# Reshaping an antibody against a Fur family regulator

The starting design is an antibody Fv set against the Fur family iron response transcriptional regulator of Novispirillum itersonii.

Target sequence: MPLPALPVGQPIAAFLRRHNIKPSRQRLAILKTLQETNGSHITPEAFHRNLTAAGHGLSVGTVYNTLNQLTEAGLLRRLVYQDRHWFSLDPARRLHVFNETSGHLEDIPLPGMADLPTVDSPPGYEVTDVDVFVRVRIRR

Starting design: VH: QVQLVQSGAEVKKPGASVKVSCKASGYIFDFHYIHWVRQAPGQGLEWIGKIFPIPRETHFNQKFEDRATLTVDRSTSTVYMELSSLRSEDTAVYYCAKSNGGGLDYWGQGTTVTVSS VL: DIQMTQSPSSLSASVGDRVTITCRTSGNIGRNLAWYQQKPGKAPKLLIYNADSLADAVPSRFSGSGSGTDYTLTISSLQPEDFATYYCQHSNNYSSTFGGGTKVEIK

Folding the sequences together gives this model.
């Protein structure tokens, strides 16, 4: 599934400029690799490994800084789950499936799940966001 | 081979601070939480807190939030835990441990901190 | 805060026995539960994570089960090297808590 916030078939440099991100060789490599990613969630570790396999020897710091910059621009969304950092390539997604067998957030369809639950604000607080994590495992 | 090597034993007086180091190797340091856990003599395990190296993100057991500080030196793959305003009940073995996401799969050897008058 | 009640606090068993240790939580922890073995003078060793996933190099006689507020560690056939103290641990994104421990003594 193409990412709703990232370009498909468009020059990456022009896309970055439209979002007020100065293009660089490193940022172009990162976005190209994000466009080639299957699934809607990445870990920085797996993504860094994919960059290396694609011939891009970028430092861990460069990868994190760029992923955070894309997050600040609203193009990615950072999640913390299962003592790991994840980046969602669909920043509007609020329903996440964790496969306990693989240890990954995966795009597994949930039959009959159409909408997120409604959450009333606690007295004196404002609900700013809701994320739902559904845990699955391969049937034994 | 994943390894966490901690600094040596410390003897401190009440009111002092202690800073324990934990040097990691054998995995990509920046991608994993390091947790700190202590164990007083004859007692169970007590969670102190955790740190993610970059972006640096820390969380603490509420009991320690006012006295504990976690920092990293990414160039040496080292985490530091500092505990201030020490009391005799802070006498314990302090462990660092690496998270695999679902649990703490590798542990340091432990650092004994003794707080006595 | 989630409270953890681990039971029994100690037990004695013979080699070959089936041993069951329980961890009960004050609220649903969503299977974010780990089990550890600790021998005297040693750091804890991870046995089980995510309630029932066996950690690397852990013998298959160890198993975990449970959901919601009730979790169990089972040793199917106790061996002499299983003399140790066992801890459960709950974690979420912000904090973690250990159970009080269960000392397993071999008769």

Every structure and binding effect here is computed, with nothing measured. HC and LC mark the antibody's heavy and light chains, and numbering runs sequentially along each chain.

The HC loops cover two patches: a helical surface containing target Pro44, Glu45, Val60 and Tyr64, and a polar turn from target Gln82 to His85. The LC reaches target Val80, Gln82 and a charged area around target Glu100, Arg135 and Arg137.

## Round 1: HC Tyr33 to Asn, LC Arg31 to Ala

HC Tyr33 rests against target Asp83 and His85, hydrogen bonding to the latter. LC Arg31 forms a salt bridge with target Glu100 but lies near the like-charged Arg137.

With both shortened, predicted affinity falls sharply. No reliable pose emerges, so losing the ring or the salt bridge is only a plausible cause.

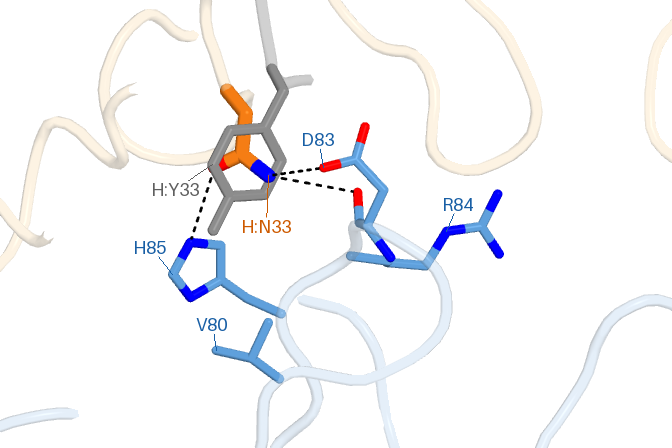
HC Tyr33 to Asn, with the old side chain gray, the new one orange, and target residues, including Asp83 and His85, blue. The close-ups each come from a single predicted structure, whose polar contacts are dashed; the text follows the consensus of the predictions, so the two can differ.

## Round 2: HC Asn100 to Tyr, LC Asp52 to Ile

HC Asn100 makes a backbone hydrogen bond to target Arg84. LC Asp52 pairs with target Arg137 and Arg140, close to the acidic Glu100.

The substitutions are predicted to be deleterious. The antibody's placement becomes uncertain, perhaps because bulkier, less polar side chains suit these charged surroundings poorly.

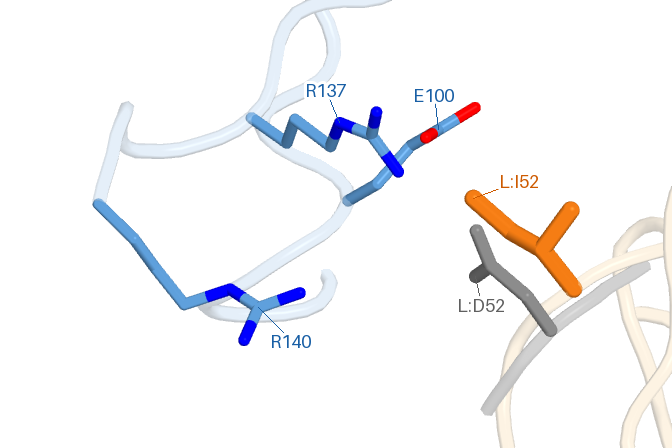
LC Asp52 to Ile beside target Glu100, Arg137 and Arg140.

## Round 3: HC Asp30 to Leu, LC Arg31 to Lys

HC Asp30 touches target Val60, while LC Arg31 pairs with target Glu100.

The result is a large predicted loss, without a dependable pose. Lysine keeps the charge and leucine should suit valine, so the original contacts offer little explanation.

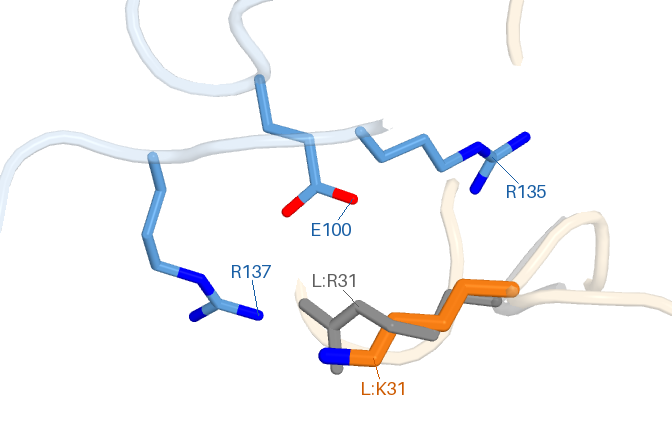
LC Arg31 to Lys near target Glu100, Arg135 and Arg137.

## Round 4: HC Phe31 to Thr, HC Asn100 to Asp

HC Phe31 spreads across target Pro44, Glu45, His48, Val60 and Tyr64. HC Asn100 has its backbone bond to target Arg84.

This pair is predicted to be neutral and is not kept. HC Thr31 still touches target Pro44 and Tyr64 and hydrogen bonds to Glu45, possibly offsetting its reduced packing. HC Asp100 finds no lasting partner.

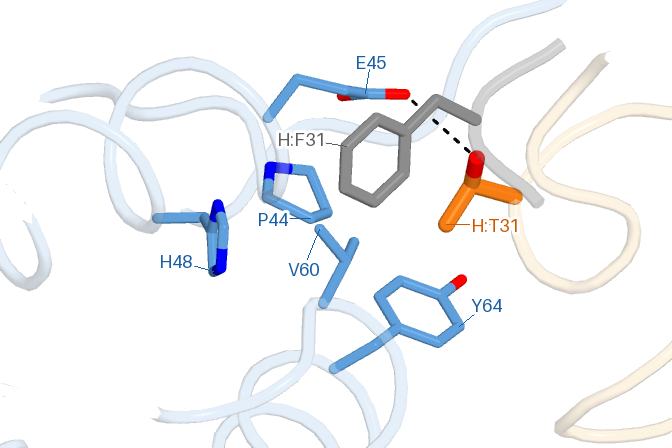
HC Phe31 to Thr among target Pro44, Glu45, His48, Val60 and Tyr64.

## Round 5: HC Tyr33 to Gly, HC Ile54 to Leu

HC Tyr33 contacts target Asp83 and His85, and HC Ile54 leans on target Tyr64.

Predicted affinity is much lower, and the complex cannot be modelled with confidence. Removing the tyrosine side chain seems the likelier cause, echoing round 1, though neither round isolates it.

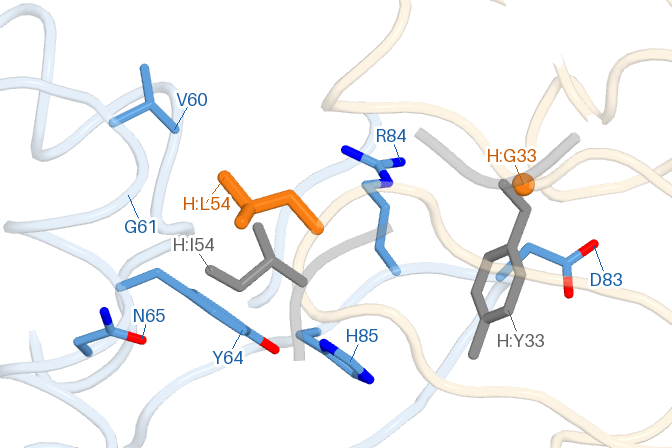
HC Tyr33 to Gly and Ile54 to Leu, with target Tyr64, Asp83 and His85.

## Round 6: HC Ser99 to Ala, HC Gly101 to Glu

HC Ser99 hydrogen bonds to target Asp83, while HC Gly101 only grazes target Gln82, Asp83 and Arg84.

The variant is inferior by the score. HC Glu101 gains a salt bridge to target Arg84, but HC Ala99 lacks the serine's hydrogen bond, and HC Asn100 loses its own. Those losses may outweigh the new charge pair.

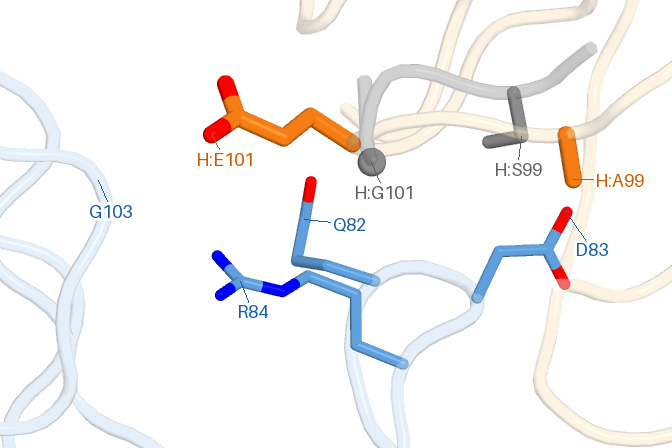
HC Ser99 to Ala and Gly101 to Glu beside target Gln82, Asp83 and Arg84.

## Round 7: HC Asn100 to Asp, HC Gly101 to Ile

HC Asn100 holds target Arg84 through a backbone bond, and HC Gly101 skims the same turn.

Predicted affinity rises, making this the best design so far. HC Asp100 forms a salt bridge with target Arg84, HC Ile101 nestles against target Gln82, Arg84 and Phe98, and the HC Gly102 backbone bonds to target Gln82. LC salt bridges to target Glu100 and Arg140 disappear.

The same aspartate found no partner in round 4, so the isoleucine may help position it. Both substitutions carry forward.

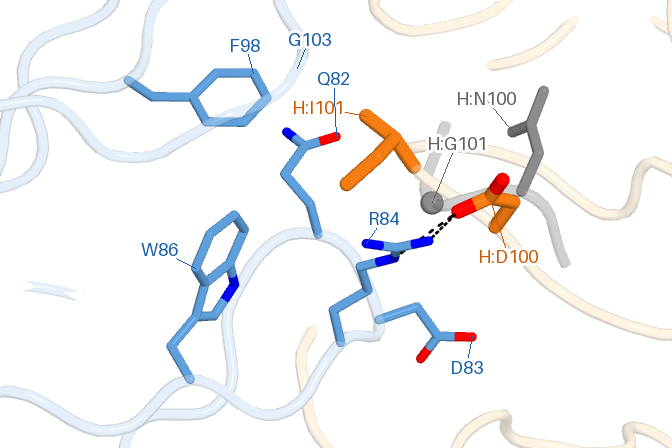
HC Asn100 to Asp and Gly101 to Ile, with target Gln82, Arg84 and Phe98.

## Round 8: HC Phe52 to Leu, HC Asp100 to Gly

HC Phe52 lies against target Tyr64 and His85, and HC Asp100 pairs with target Arg84.

A steep predicted loss follows, leaving no trustworthy pose. Giving up both an aromatic ring and a salt bridge probably weakens the hold, and glycine may also loosen the loop.

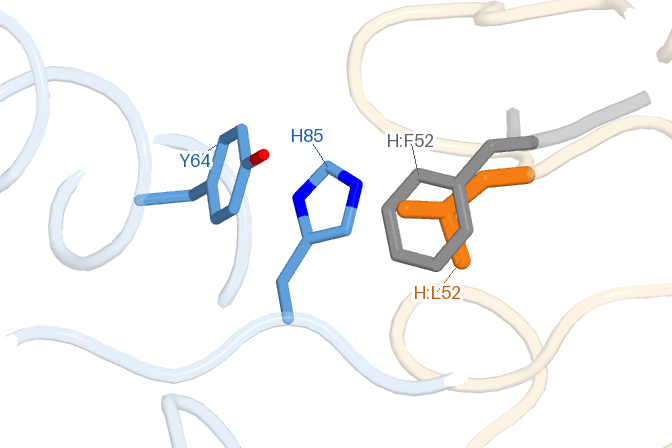
HC Phe52 to Leu beside target Tyr64 and His85.

## Round 9: HC Ile28 to Tyr, HC Phe31 to Leu

HC Ile28 touches only target Glu45. HC Phe31 now covers target Pro44, Glu45 and Val60.

The pair is predicted to be beneficial and joins the best design so far. HC Tyr28 extends to target Arg49 and Val60 and hydrogen bonds to His48. HC Leu31 keeps the phenylalanine's partners and adds target Tyr64. Together they appear to cover the helical patch more fully.

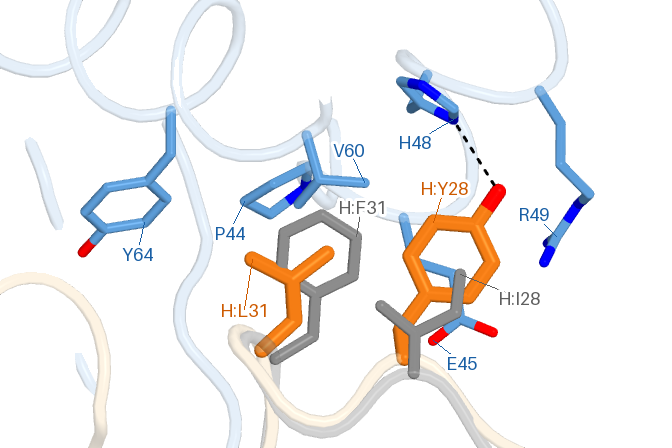
HC Ile28 to Tyr and Phe31 to Leu among target Glu45, His48, Arg49, Val60 and Tyr64.

## Round 10: HC Leu31 to Phe, HC Gly102 to Asn

HC Leu31 sits on target Pro44, Glu45, Val60 and Tyr64. The HC Gly102 backbone bonds to target Gln82.

Predicted affinity falls. The restored phenylalanine touches the same residues, and HC Asn102 bonds to the backbones of target Gln82 and Asp83, while HC His32 leaves target Arg84. These contacts do not clearly explain the loss, though replacing glycine might strain the loop.

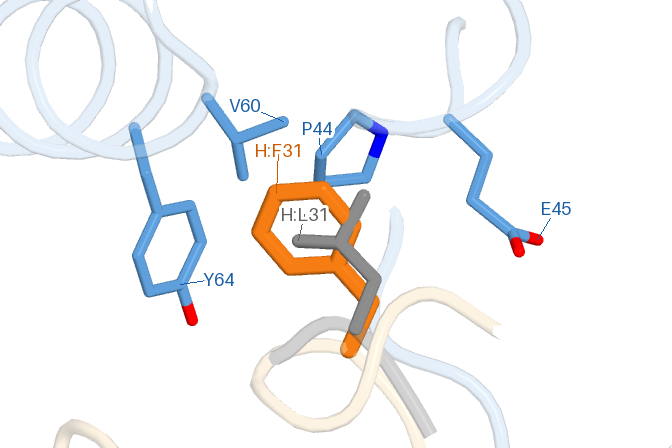
HC Leu31 to Phe against target Pro44, Glu45, Val60 and Tyr64.

## Round 11: HC Tyr28 to Val, HC Tyr33 to Gly

HC Tyr28 spans target Glu45, His48, Arg49 and Val60, while HC Tyr33 meets target Asp83 and His85.

The design is far inferior by the score, with no credible placement. Stripping a tyrosine from each patch likely sacrifices too much packing and hydrogen bonding.

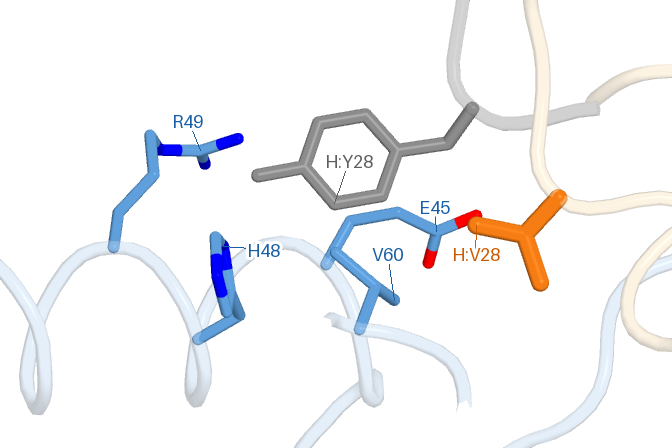
HC Tyr28 to Val near target Glu45, His48, Arg49 and Val60.

## Round 12: HC Phe52 to Tyr, HC Pro55 to Ile

Both original residues touch target Tyr64, and HC Phe52 also reaches target His85.

This brings a predicted gain, and both substitutions enter the best design so far. The new side chains keep the same partners. HC Ile54 adds contact with target Val60, although HC Glu57 loses its salt bridge to target Arg78. Replacing proline may let the loop settle more snugly, but neither substitution can be credited alone.

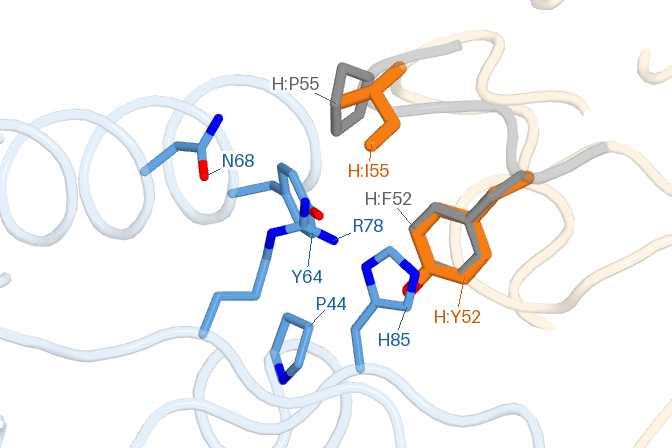
HC Phe52 to Tyr and Pro55 to Ile, with target Tyr64, Arg78 and His85.

## Round 13: HC Ser99 to Tyr, HC Ile101 to Leu

HC Ser99 hydrogen bonds to target Asp83, and HC Ile101 fits against target Gln82, Arg84 and Phe98.

Predicted affinity is lower. HC Tyr99 touches target Gln82 and Asp83 without the serine's bond, and HC Leu101 and Gly102 both lose their hold on target Gln82. Extra bulk or altered branching probably disturbs a close fit.

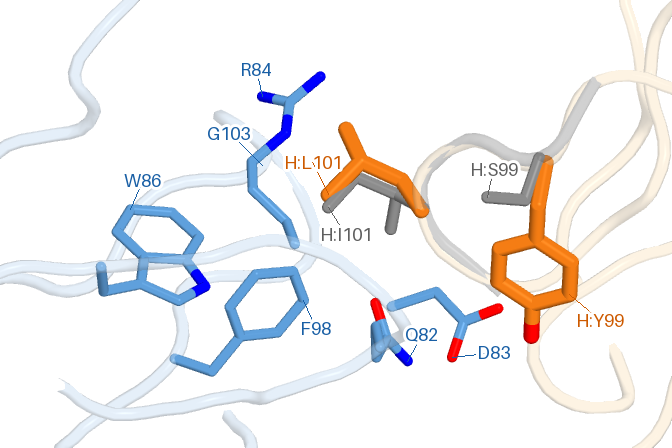
HC Ser99 to Tyr and Ile101 to Leu beside target Gln82, Asp83, Arg84 and Phe98.

## Round 14: HC Tyr52 to Val, HC Gly102 to Asn

HC Tyr52 bridges target Tyr64 and His85, while HC Gly102 makes its backbone bond to target Gln82.

The combination is predicted to be deleterious. HC Val52 no longer reaches target Tyr64, and HC Tyr33 loses its packing against target His85. HC Asn102 repeats its round 10 bonds, which apparently cannot make up for the reduced packing.

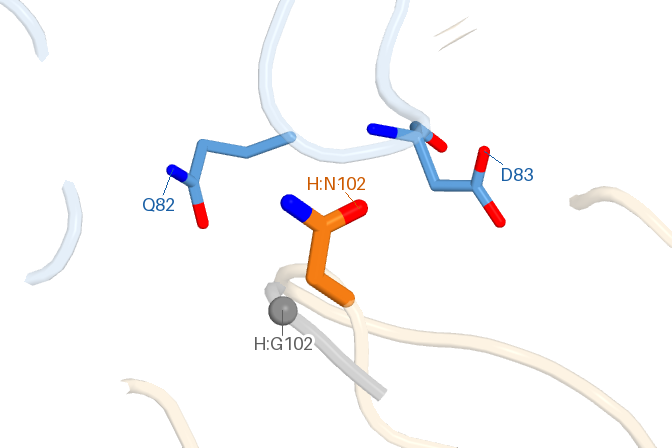
HC Gly102 to Asn next to target Gln82 and Asp83.

## Round 15: HC Tyr52 to His, HC Gly102 to His

Again, HC Tyr52 begins against target Tyr64 and His85, with HC Gly102 bonded to target Gln82.

Predicted affinity falls a long way. HC His52 retains only target His85, and HC His102 makes no persistent contact. HC Tyr28 and Tyr33 also lose some packing, suggesting that the disruption spreads across the interface.

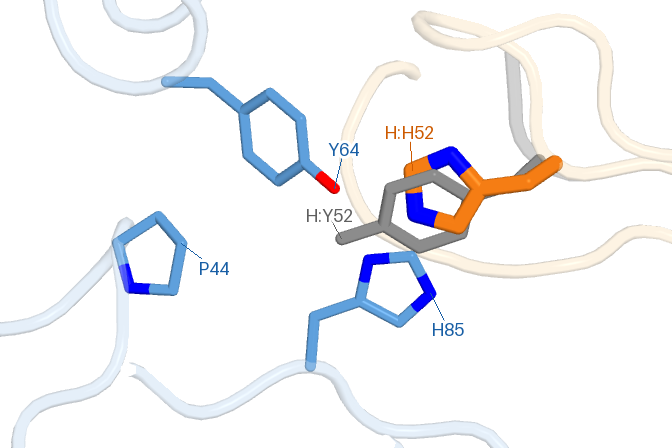
HC Tyr52 to His near target Pro44, Tyr64 and His85.

## Round 16: HC Tyr28 to Glu, LC Asp52 to Ala

HC Tyr28 covers the helical patch and hydrogen bonds to target His48. LC Asp52 pairs with target Arg137, near Glu100.

The outcome is a predicted loss. HC Glu28 gives up target His48 and Arg49 and puts a negative charge beside Glu45, while LC Ala52 hardly reaches target Arg137. Repulsion, lost packing and the missing salt bridge could all contribute.

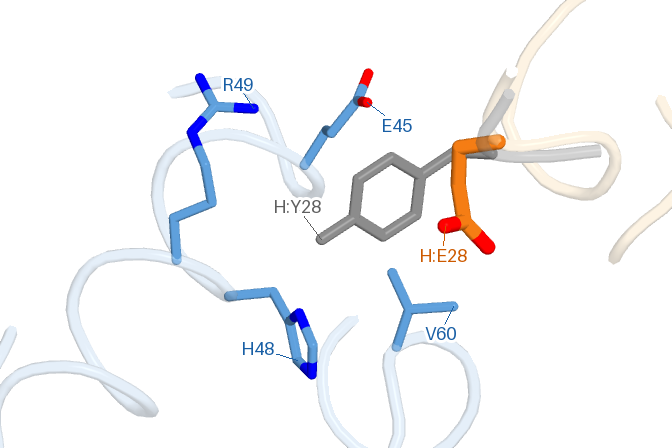
HC Tyr28 to Glu among target Glu45, His48, Arg49 and Val60.

## The final design

The best design overall comes from round 12, with predicted affinity far higher than at the start. It carries HC Tyr28, Leu31, Tyr52, Ile55, Asp100 and Ile101, with the LC unchanged.

Final design: VH: QVQLVQSGAEVKKPGASVKVSCKASGYYFDLHYIHWVRQAPGQGLEWIGKIYPIIRETHFNQKFEDRATLTVDRSTSTVYMELSSLRSEDTAVYYCAKSDIGGLDYWGQGTTVTVSS VL: DIQMTQSPSSLSASVGDRVTITCRTSGNIGRNLAWYQQKPGKAPKLLIYNADSLADAVPSRFSGSGSGTDYTLTISSLQPEDFATYYCQHSNNYSSTFGGGTKVEIK

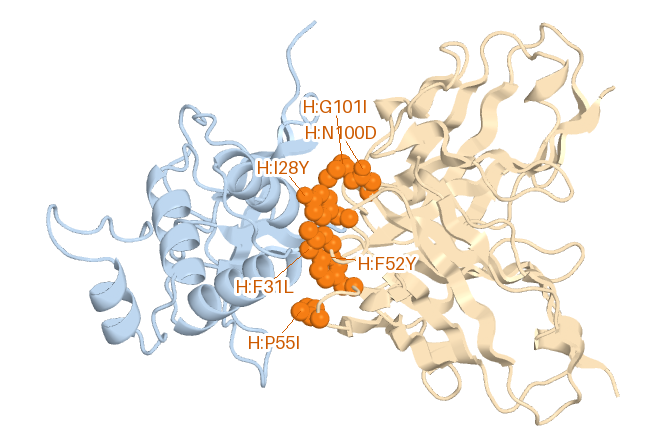
The final complex, with the target pale blue, the antibody pale orange and the substituted side chains as orange spheres.

## What this target wants from a binder

Because the substitutions come in pairs, preferences at single positions are inferences.

On the helical patch, the predictions favor broad packing: tyrosine at HC 28 to reach target His48, and aliphatic side chains at HC 31, 54 and 55 around target Val60 and Tyr64. A large aromatic ring at HC 52 links target Tyr64 to His85, where HC Tyr33 adds a hydrogen bond.

At the turn, they favor matched polar groups. HC His35, Lys50 and the small Ser99 surround target Asp83, while acidic HC Asp100 meets target Arg84. Next to it, hydrophobic HC Ile101 reaches target Phe98, and HC Gly102 offers its backbone to target Gln82. The LC adds hydrogen bonds to target Val80, Gln82 and Arg135, plus a salt bridge to Arg137.

The predictions argue against shrinking the tyrosines at HC 28, 33 and 52, enlarging HC 99 or 102, or placing an acid beside target Glu45. Every pair that replaces LC Arg31 or Asp52 also brings a predicted loss. An added hydrogen bond or salt bridge is not enough by itself: each predicted gain here comes with new packing.